Interviewer: The target is a bacterial PIN domain-containing protein: MVDAGPLVALMNKSDQWHGWAAPTIRALGETLHTTEAMLAEVCHHLRLHRAAIGGLLAAIETGVLCMHPVFPVRVSRVRELMGKYGRMDLADATLVVLSEQYPRAKLITTDETDFKVYRRRDGSPVPAIMPQA

The starting nanobody, numbered sequentially, is: QVQLVESGGGVVQAGGSLRLSCAASGSISNILVMAWYRQAPGNVRRLVAAIHIGLDLTNYEDSVRGRFTISRDNAENTVSLQMNSLKPEDTAIYYCNVITLSGGGFSTEKSWGQGTQVTVSS

Computed backbone of the complex, before any changes:
């Protein structure tokens, strides 16, 4: 699984996390998985880099980036999470939900502060790959 | 415009191996994805494997995962498909595909090779 930070970093060489994100994701050698809510955040961050958005859409078209539905089926769980965590935005909530569906999958994120706090329904953290601080 | 030259097809017995190659030339600076598709008789053209240049990641059709390997030679703008443990079901015309960013905008363009026949006899 991947949040917006690493995807933005991959598509923008000037991003402070580019040097970490590229080799980290390449070492996994697998397709990336995310949600549409997170894709919308990525595209917002890349709004001045339309070629990068074109590249992400090509990745989706060819299955290199795999999109997972959350709505409408899991809206009740999203509501619970966002009610419990006042800092959690919609995209973060959808990734926690996806982690509950695929409990061994690891989240690639640059947002250590938030994701170390969030808990899945069973009380466990989202398994994560983060840059070294 | 991108020109694609495919090679490496042929006839092989089940369990055998082939390596397909596709060289891209022309307006290659904006390549986003290089891929292989195949079309069996009476069927639509389907993705076999893709490599995304920006993400440096691959995707495979489930039926070939673990048997086929897509790879890219950065110096020559060549994409290859190593096909191992071939089955009669892999018999098809294999097409090289390239997706490029067109112009300075949002649009993409797909270029196709002429196809190369792969025949796997039982």
């Amino acid at each position: 699984m991947v949040d917006a930070g690493p995807l933005v970093a991959l598509m923008n060489k000037s991003d402070q996390w580019h040097g970490w994100a590229a080799p980290t994701i390449r070492a996994l050698g697998e397709t990336l998985h995310t949600t549409e809510a997170m894709l919308a955040e990525v595209c917002h961050h890349l709004r001045l880099h339309r070629a990068a958005i074109g590249g992400l859409l090509a990745a989706i078209e060819t299955g290199v980036l795999c999109m997972h539905p959350v709505f409408p089926v899991r809206v009740s769980r999203v509501r619970e999470l966002m009610g419990k965590y006042g800092r959690m935005d919609l995209a973060d909530a959808t990734l926690v939900v996806l982690s509950e569906q695929y409990p061994r999958a690891k989240l690639i994120t640059t947002d250590e502060t938030d994701f170390k706090v969030y808990r899945r329904r069973d009380g466990s953290p989202v398994p994560a790959i983060m840059p070294q601080a | 415009q991108v020109q694609l030259v495919e090679s490496g097809g042929g006839v092989v017995q089940a369990g055998g191996s082939l390596r397909l190659s596709c060289a891209a030339s022309g307006s290659i600076s904006n390549i986003l994805v290089m891929a292989w598709y195949r079309q069996a008789p009476g069927n639509v053209r389907r993705l076999v494997a893709a490599i995304h240049i920006g993400l440096d990641l691959t995707n495979y059709e489930d039926s070939v995962r673990g048997r086929f390997t897509i790879s890219r030679d950065n110096a020559e703008n060549t994409v290859s498909l190593q096909m191992n443990s071939l089955k009669p079901e892999d018999t098809a015309i294999y097409y090289c595909n390239v997706i490029t960013l067109s112009g300075g905008g949002f649009s993409t363009e797909k270029s196709w090779g002429q196809g190369t026949q792969v025949t796997v006899s039982s």

Designer: All the structures are computed, and each substitution's effect is inferred from the predicted interface rather than measured.

Interviewer: The first step combines T58M and N59L in the binder's CDR2. Thr58 grazes target Gly29, Thr31 and Val64, while Asn59 rests against target Thr31, Gly63 and Val64 and hydrogen-bonds to the Thr62 backbone. Is the variant a stronger or weaker binder?

Designer: Weaker, by prediction, so the starting design remains the parent sequence. The variant has no reliable pose. Leucine cannot make asparagine's side-chain hydrogen bond, which may matter, but this step does not separate the substitutions.

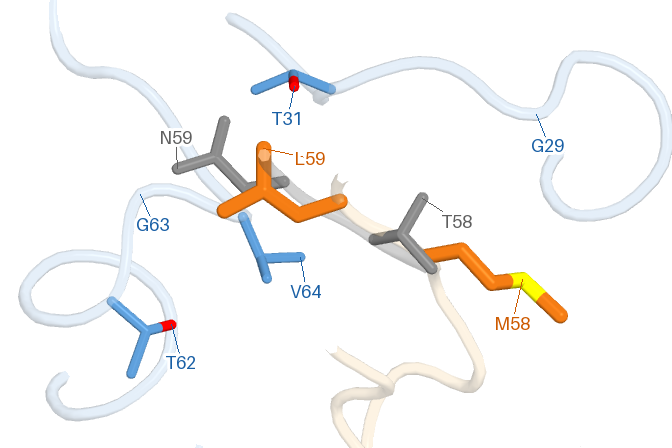
N59L and T58M, with old side chains gray, new ones orange, and target Gly29, Thr31, Thr62, Gly63 and Val64 blue. Throughout, dashed lines are the polar contacts of just the one model drawn; the discussion ignores those that don't recur across predictions.

Interviewer: Binder Leu57, in CDR2, sits among target Ile25, Gly29, Leu32 and Val64. Does L57F leave binding increased, decreased or unchanged?

Designer: Decreased, in the prediction. The binder's placement is too uncertain to read contacts from, but a rigid aromatic ring may fit this hydrophobic patch less well than leucine.

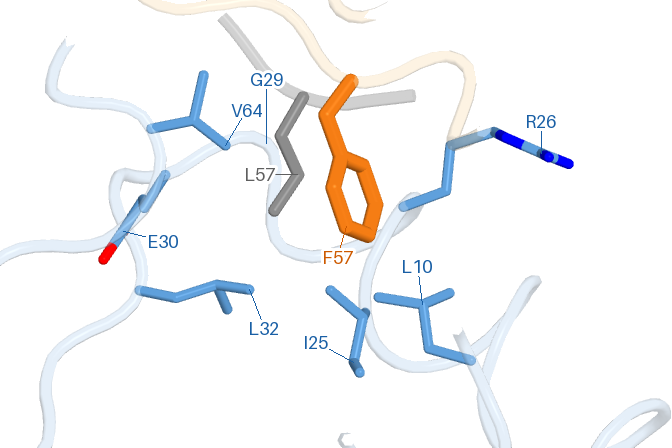
L57F, with target residues including Ile25, Gly29, Leu32 and Val64.

Interviewer: Binder Gly104, in CDR3, makes no consistent contact with the target. What's the likely effect of G104D?

Designer: Likely a gain in predicted binding, and G104D joins the parent sequence. The aspartate has no regular partner either, although binder Phe106 now meets target Gly54. Replacing a flexible glycine may shape the loop, but no direct contact explains the gain.

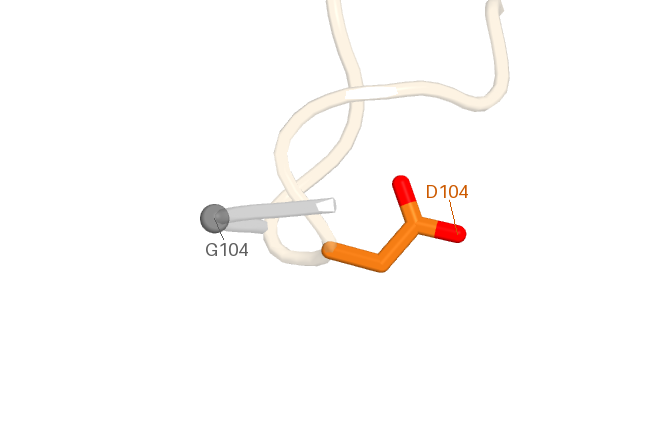
G104D, with no target residue near enough to draw.

Interviewer: L57V shortens the binder leucine lying against target Ile25, Gly29, Leu32 and Val64. Stronger or weaker than the parent sequence?

Designer: Predicted to be far weaker, with no dependable binding geometry. Valine is also hydrophobic, but it branches nearer the backbone and probably cannot reach as far into the patch.

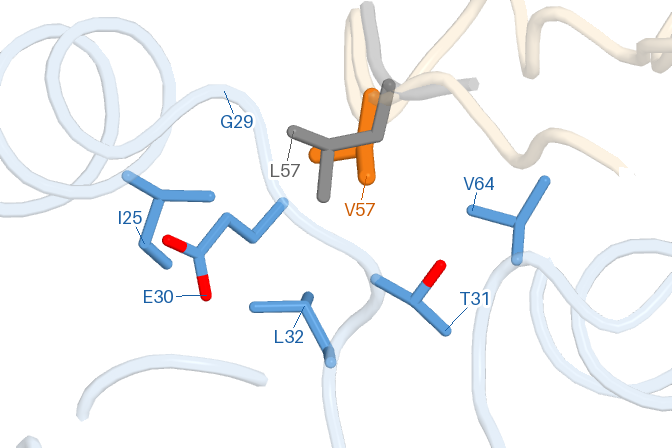
L57V, with target residues including Ile25, Gly29, Leu32 and Val64.

Interviewer: L57W puts a much larger side chain at that same patch. How would you classify its effect?

Designer: Predicted binding is greatly decreased, and again no trustworthy pose emerges. Since valine, phenylalanine and tryptophan all lose ground, the site seems to select for leucine's size and shape.

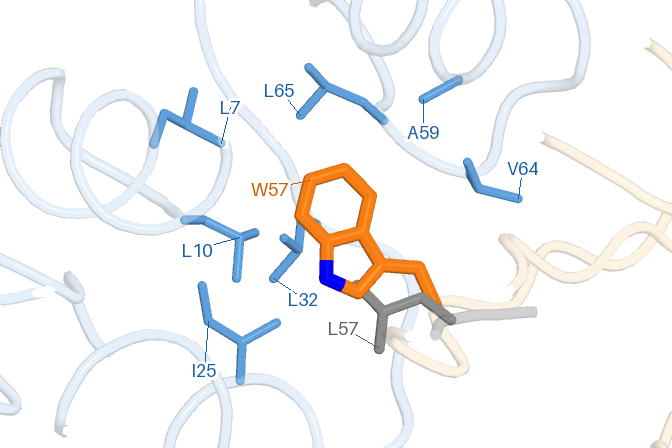
L57W, with target residues including Leu7, Leu10, Ile25, Leu32 and Val64.

Interviewer: Binder Leu55, in CDR2, touches target Leu10 and Met11. What is L55M likely to do?

Designer: A gain in binding is predicted, and it is carried forward. Met55 keeps both contacts and reaches target Ala59, and the backbones of binder Gly54 and Met55 now hydrogen-bond to target Arg26. Binder Asp56 loses its salt bridge to that arginine, and binder Phe106 leaves target Gly54. The flexible, unbranched methionine may settle better against these helices, outweighing the losses.

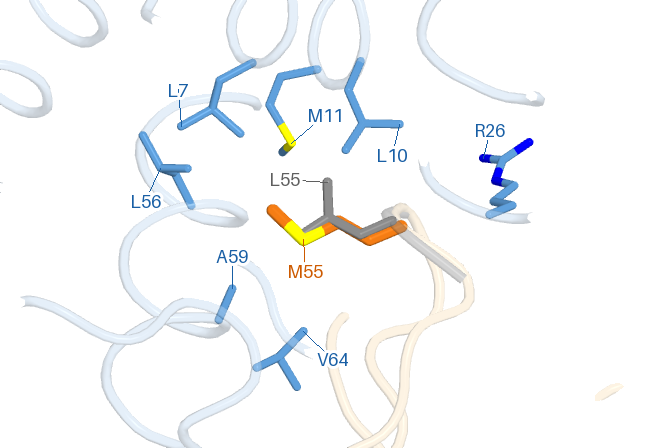
L55M, with target residues including Leu10, Met11, Arg26 and Ala59.

Interviewer: Next come S29D and I99K together. Binder Ser29, in CDR1, has no lasting target contact, and Ile99, in CDR3, only brushes target Glu61 and Thr62. Stronger or weaker?

Designer: Weaker, as modelled, so neither is kept. Asp29 finds no steady partner, while Lys99 lies against target Glu61 and forms a salt bridge. Those contacts do not explain the loss.

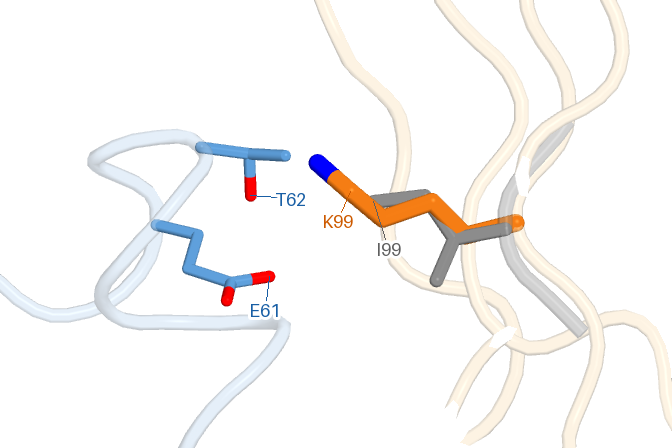
I99K, with target Glu61 and Thr62.

Interviewer: Take I99K alone, replacing that light contact with target Glu61 and Thr62. Is binding increased, decreased or unchanged?

Designer: Decreased, in the prediction, even without S29D. Lys99 again pairs with target Glu61, and this time binder Lys110 loses its own bridge to it. In both variants, a second lysine by an already paired glutamate may offer too little to make up for removing isoleucine.

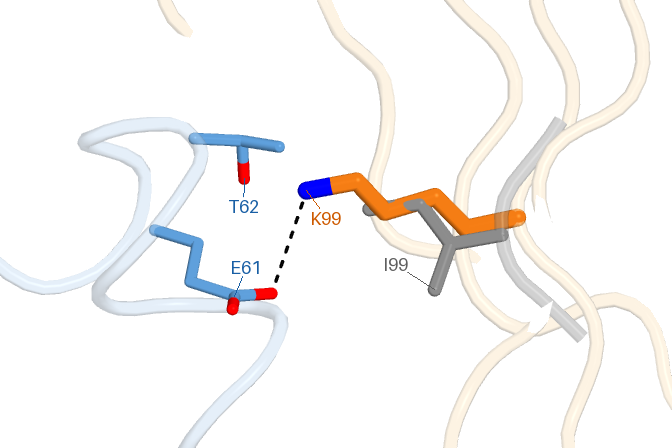
I99K alone, with target Glu61 and Thr62.

Interviewer: Binder Leu32, in CDR1, covers target Gly55 and Ala58. What's the likely effect of L32R?

Designer: Likely a loss in modelled binding. Arg32 keeps only the Gly55 contact. Elsewhere, target Arg26 trades its hydrogen bond with binder Gly54 for a salt bridge with Asp56, and binder Leu101 meets target Gly54. Glycine and alanine leave a flat, nonpolar helix face that probably suits a charged side chain poorly.

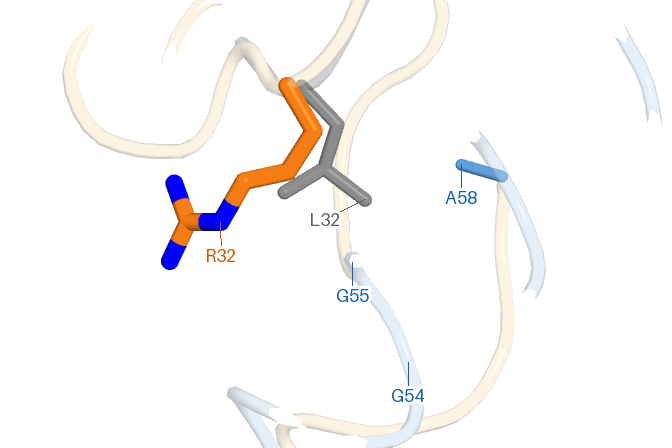
L32R, with target Gly54, Gly55 and Ala58.

Interviewer: Binder Thr58 only skims target Thr31 and Val64. Is T58A stronger or weaker than the parent sequence?

Designer: Neither; it is predicted to be about on par, and threonine stays. Ala58 skims the same residues, and target Arg26 again switches from binder Gly54 to a salt bridge with Asp56. The threonine side chain seems to contribute little.

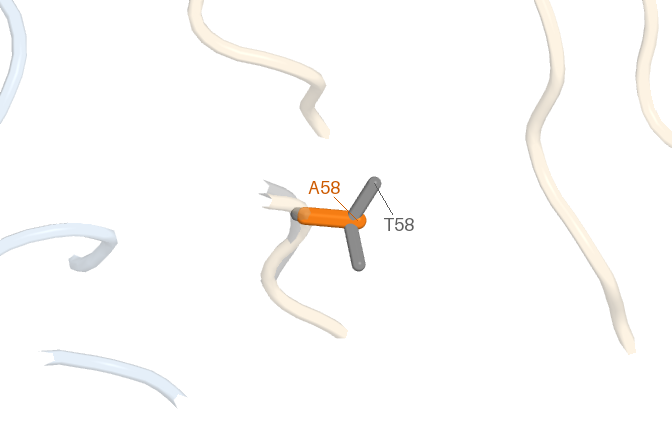
T58A, with no target residue close enough to show.

Interviewer: Now G54E with S107N. Binder Gly54, in CDR2, hydrogen-bonds through its backbone to target Arg26, and Ser107, in CDR3, has no regular contact. How do you classify the pair?

Designer: Predicted binding is increased, and both enter the parent sequence. Glu54 retains the backbone bond and adds packing against target Met11, while Asn107 has no stable contact. The added packing is a plausible cause, but neither substitution is seen alone.

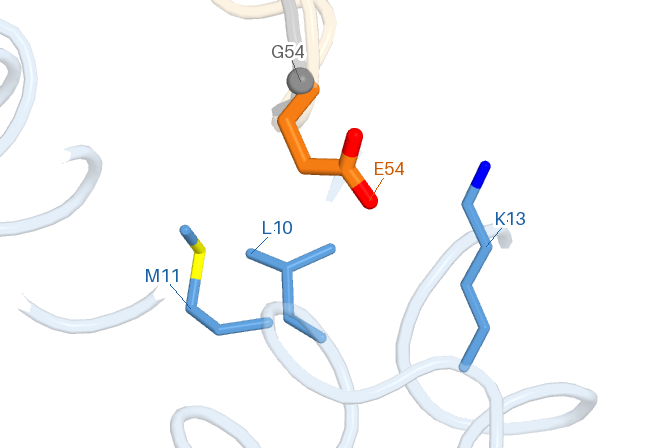
G54E, with target Leu10, Met11 and Lys13.

Interviewer: Binder Leu32 lies on target Gly55 and Ala58, and Lys110, in CDR3, bridges to target Glu61. What's the likely effect of L32Q with K110N?

Designer: A loss in binding is expected. Gln32 keeps only the Gly55 contact and Asn110 has no steady partner, though binder Leu101 picks up target Gly54. The reduced nonpolar packing, the missing salt bridge or both could be responsible.

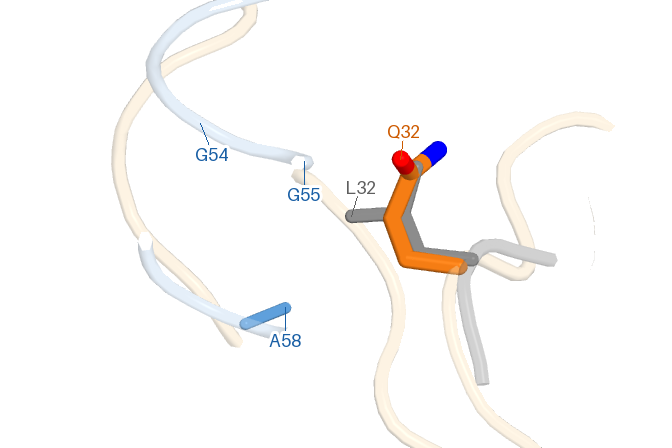
L32Q, with target Gly54, Gly55 and Ala58.

Interviewer: L32P changes that same binder leucine, together with L101I in CDR3, where Leu101 touches target Ala51. Stronger or weaker?

Designer: Far weaker, by prediction. Pro32 still touches target Gly55 and Ala58, but Ile101 meets target Gly54 instead of Ala51. Backbone hydrogen bonds vanish between binder Gly105 and target Ala51, and between binder Met55 and target Arg26. Proline constrains the backbone and isoleucine branches close to it, so either might displace the loops.

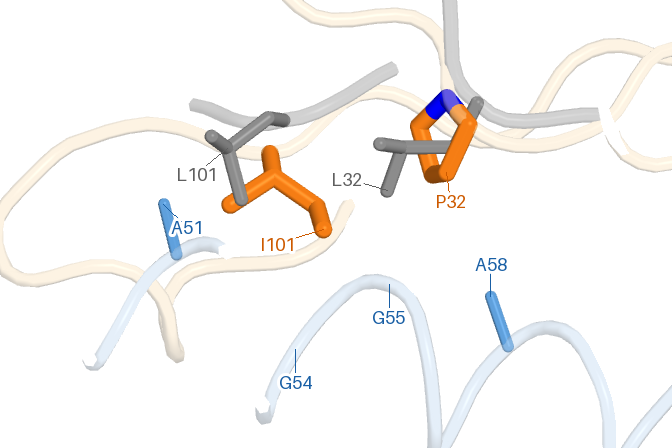
L32P and L101I, with target Ala51, Gly54, Gly55 and Ala58.

Interviewer: Binder Asn59 contacts target Thr31, Gly63 and Val64 and bonds to the Thr62 backbone. With N59I, is binding increased, decreased or unchanged?

Designer: Greatly decreased, as computed. Ile59 keeps Gly63 and Val64 but loses Thr31 and the hydrogen bond. Binder Val33 also parts from target Ala58, and binder Ala50 from target Thr62. Target Arg26 loses its bond to binder Glu54 while regaining the Asp56 salt bridge. A branched, nonpolar group in this polar spot may unsettle the wider interface.

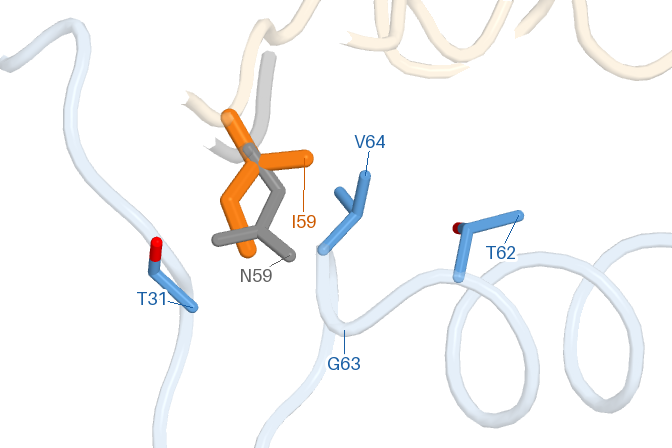
N59I, with target Thr31, Thr62, Gly63 and Val64.

Interviewer: And the likely effect of N59A, which trims that same hydrogen-bonding asparagine?

Designer: Likely a loss in predicted binding. Ala59 also keeps target Gly63 and Val64 and gives up Thr31 and the hydrogen bond, but without the wider disruption. Leucine, isoleucine and alanine all lack the amide, which suggests that its bond to the target backbone matters.

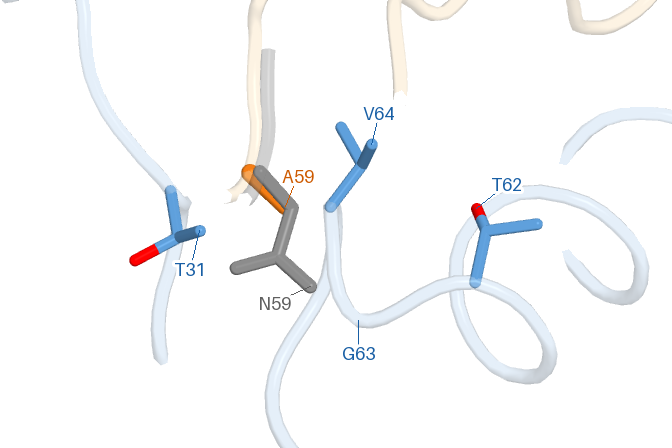
N59A, with target Thr31, Thr62, Gly63 and Val64.

Interviewer: Binder Lys110 forms a salt bridge with target Glu61. Is K110R stronger or weaker than the parent sequence?

Designer: Neither; predicted binding is about the same, and lysine stays. Arg110 makes the same bridge, so either positive side chain appears to serve.

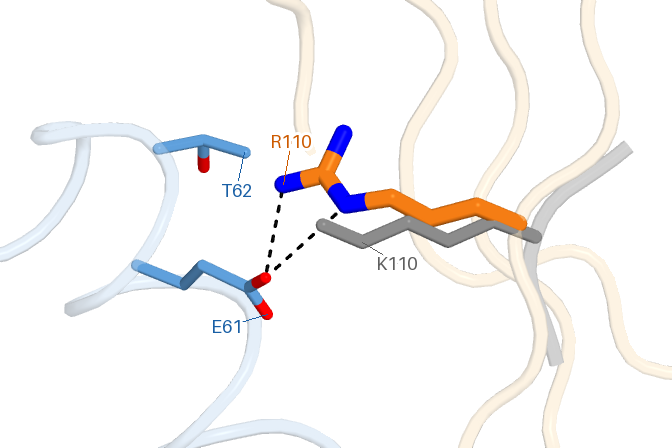
K110R, with target Glu61 and Thr62.

Interviewer: Which design comes out best overall?

Designer: The one carrying G54E, L55M, G104D and S107N. It is predicted to bind far better than the starting nanobody, with moderate confidence in its interface. Its sequence is: QVQLVESGGGVVQAGGSLRLSCAASGSISNILVMAWYRQAPGNVRRLVAAIHIEMDLTNYEDSVRGRFTISRDNAENTVSLQMNSLKPEDTAIYYCNVITLSGDGFNTEKSWGQGTQVTVSS

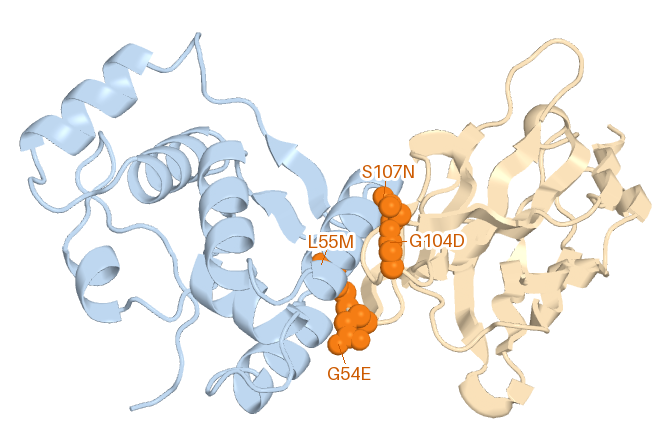
The final complex, with the target pale blue, the binder pale orange and the side chains that differ from the start as orange spheres.

Interviewer: What does this target want from a binder?

Designer: The predictions favor a closely fitted CDR2. That means leucine at binder position 57 against target Ile25, Leu32 and Val64, and asparagine at 59 to bond with the target's Thr62 backbone. At 55 they prefer a flexible methionine spanning target Leu10, Met11 and Ala59, with the backbone at binder 54 and 55 engaging target Arg26.

Along the target helix from Arg50 to Thr62, they favor binder Leu32 over the flat glycine and alanine face, accompanied by nonpolar packing from binder Val33, Leu101 and Phe106, and lysine or arginine at 110 for target Glu61. Binder Asp104 seems to help indirectly, while Glu54 and Asn107 are supported only as a pair.

They disfavor aromatic rings or valine at binder position 57, nonpolar replacements at 59, arginine at 32 and an extra lysine at 99. The pairs L32Q with K110N and L32P with L101I also fare poorly. Overall, the predictions favor preserving side-chain fit and backbone hydrogen bonds over adding another salt bridge.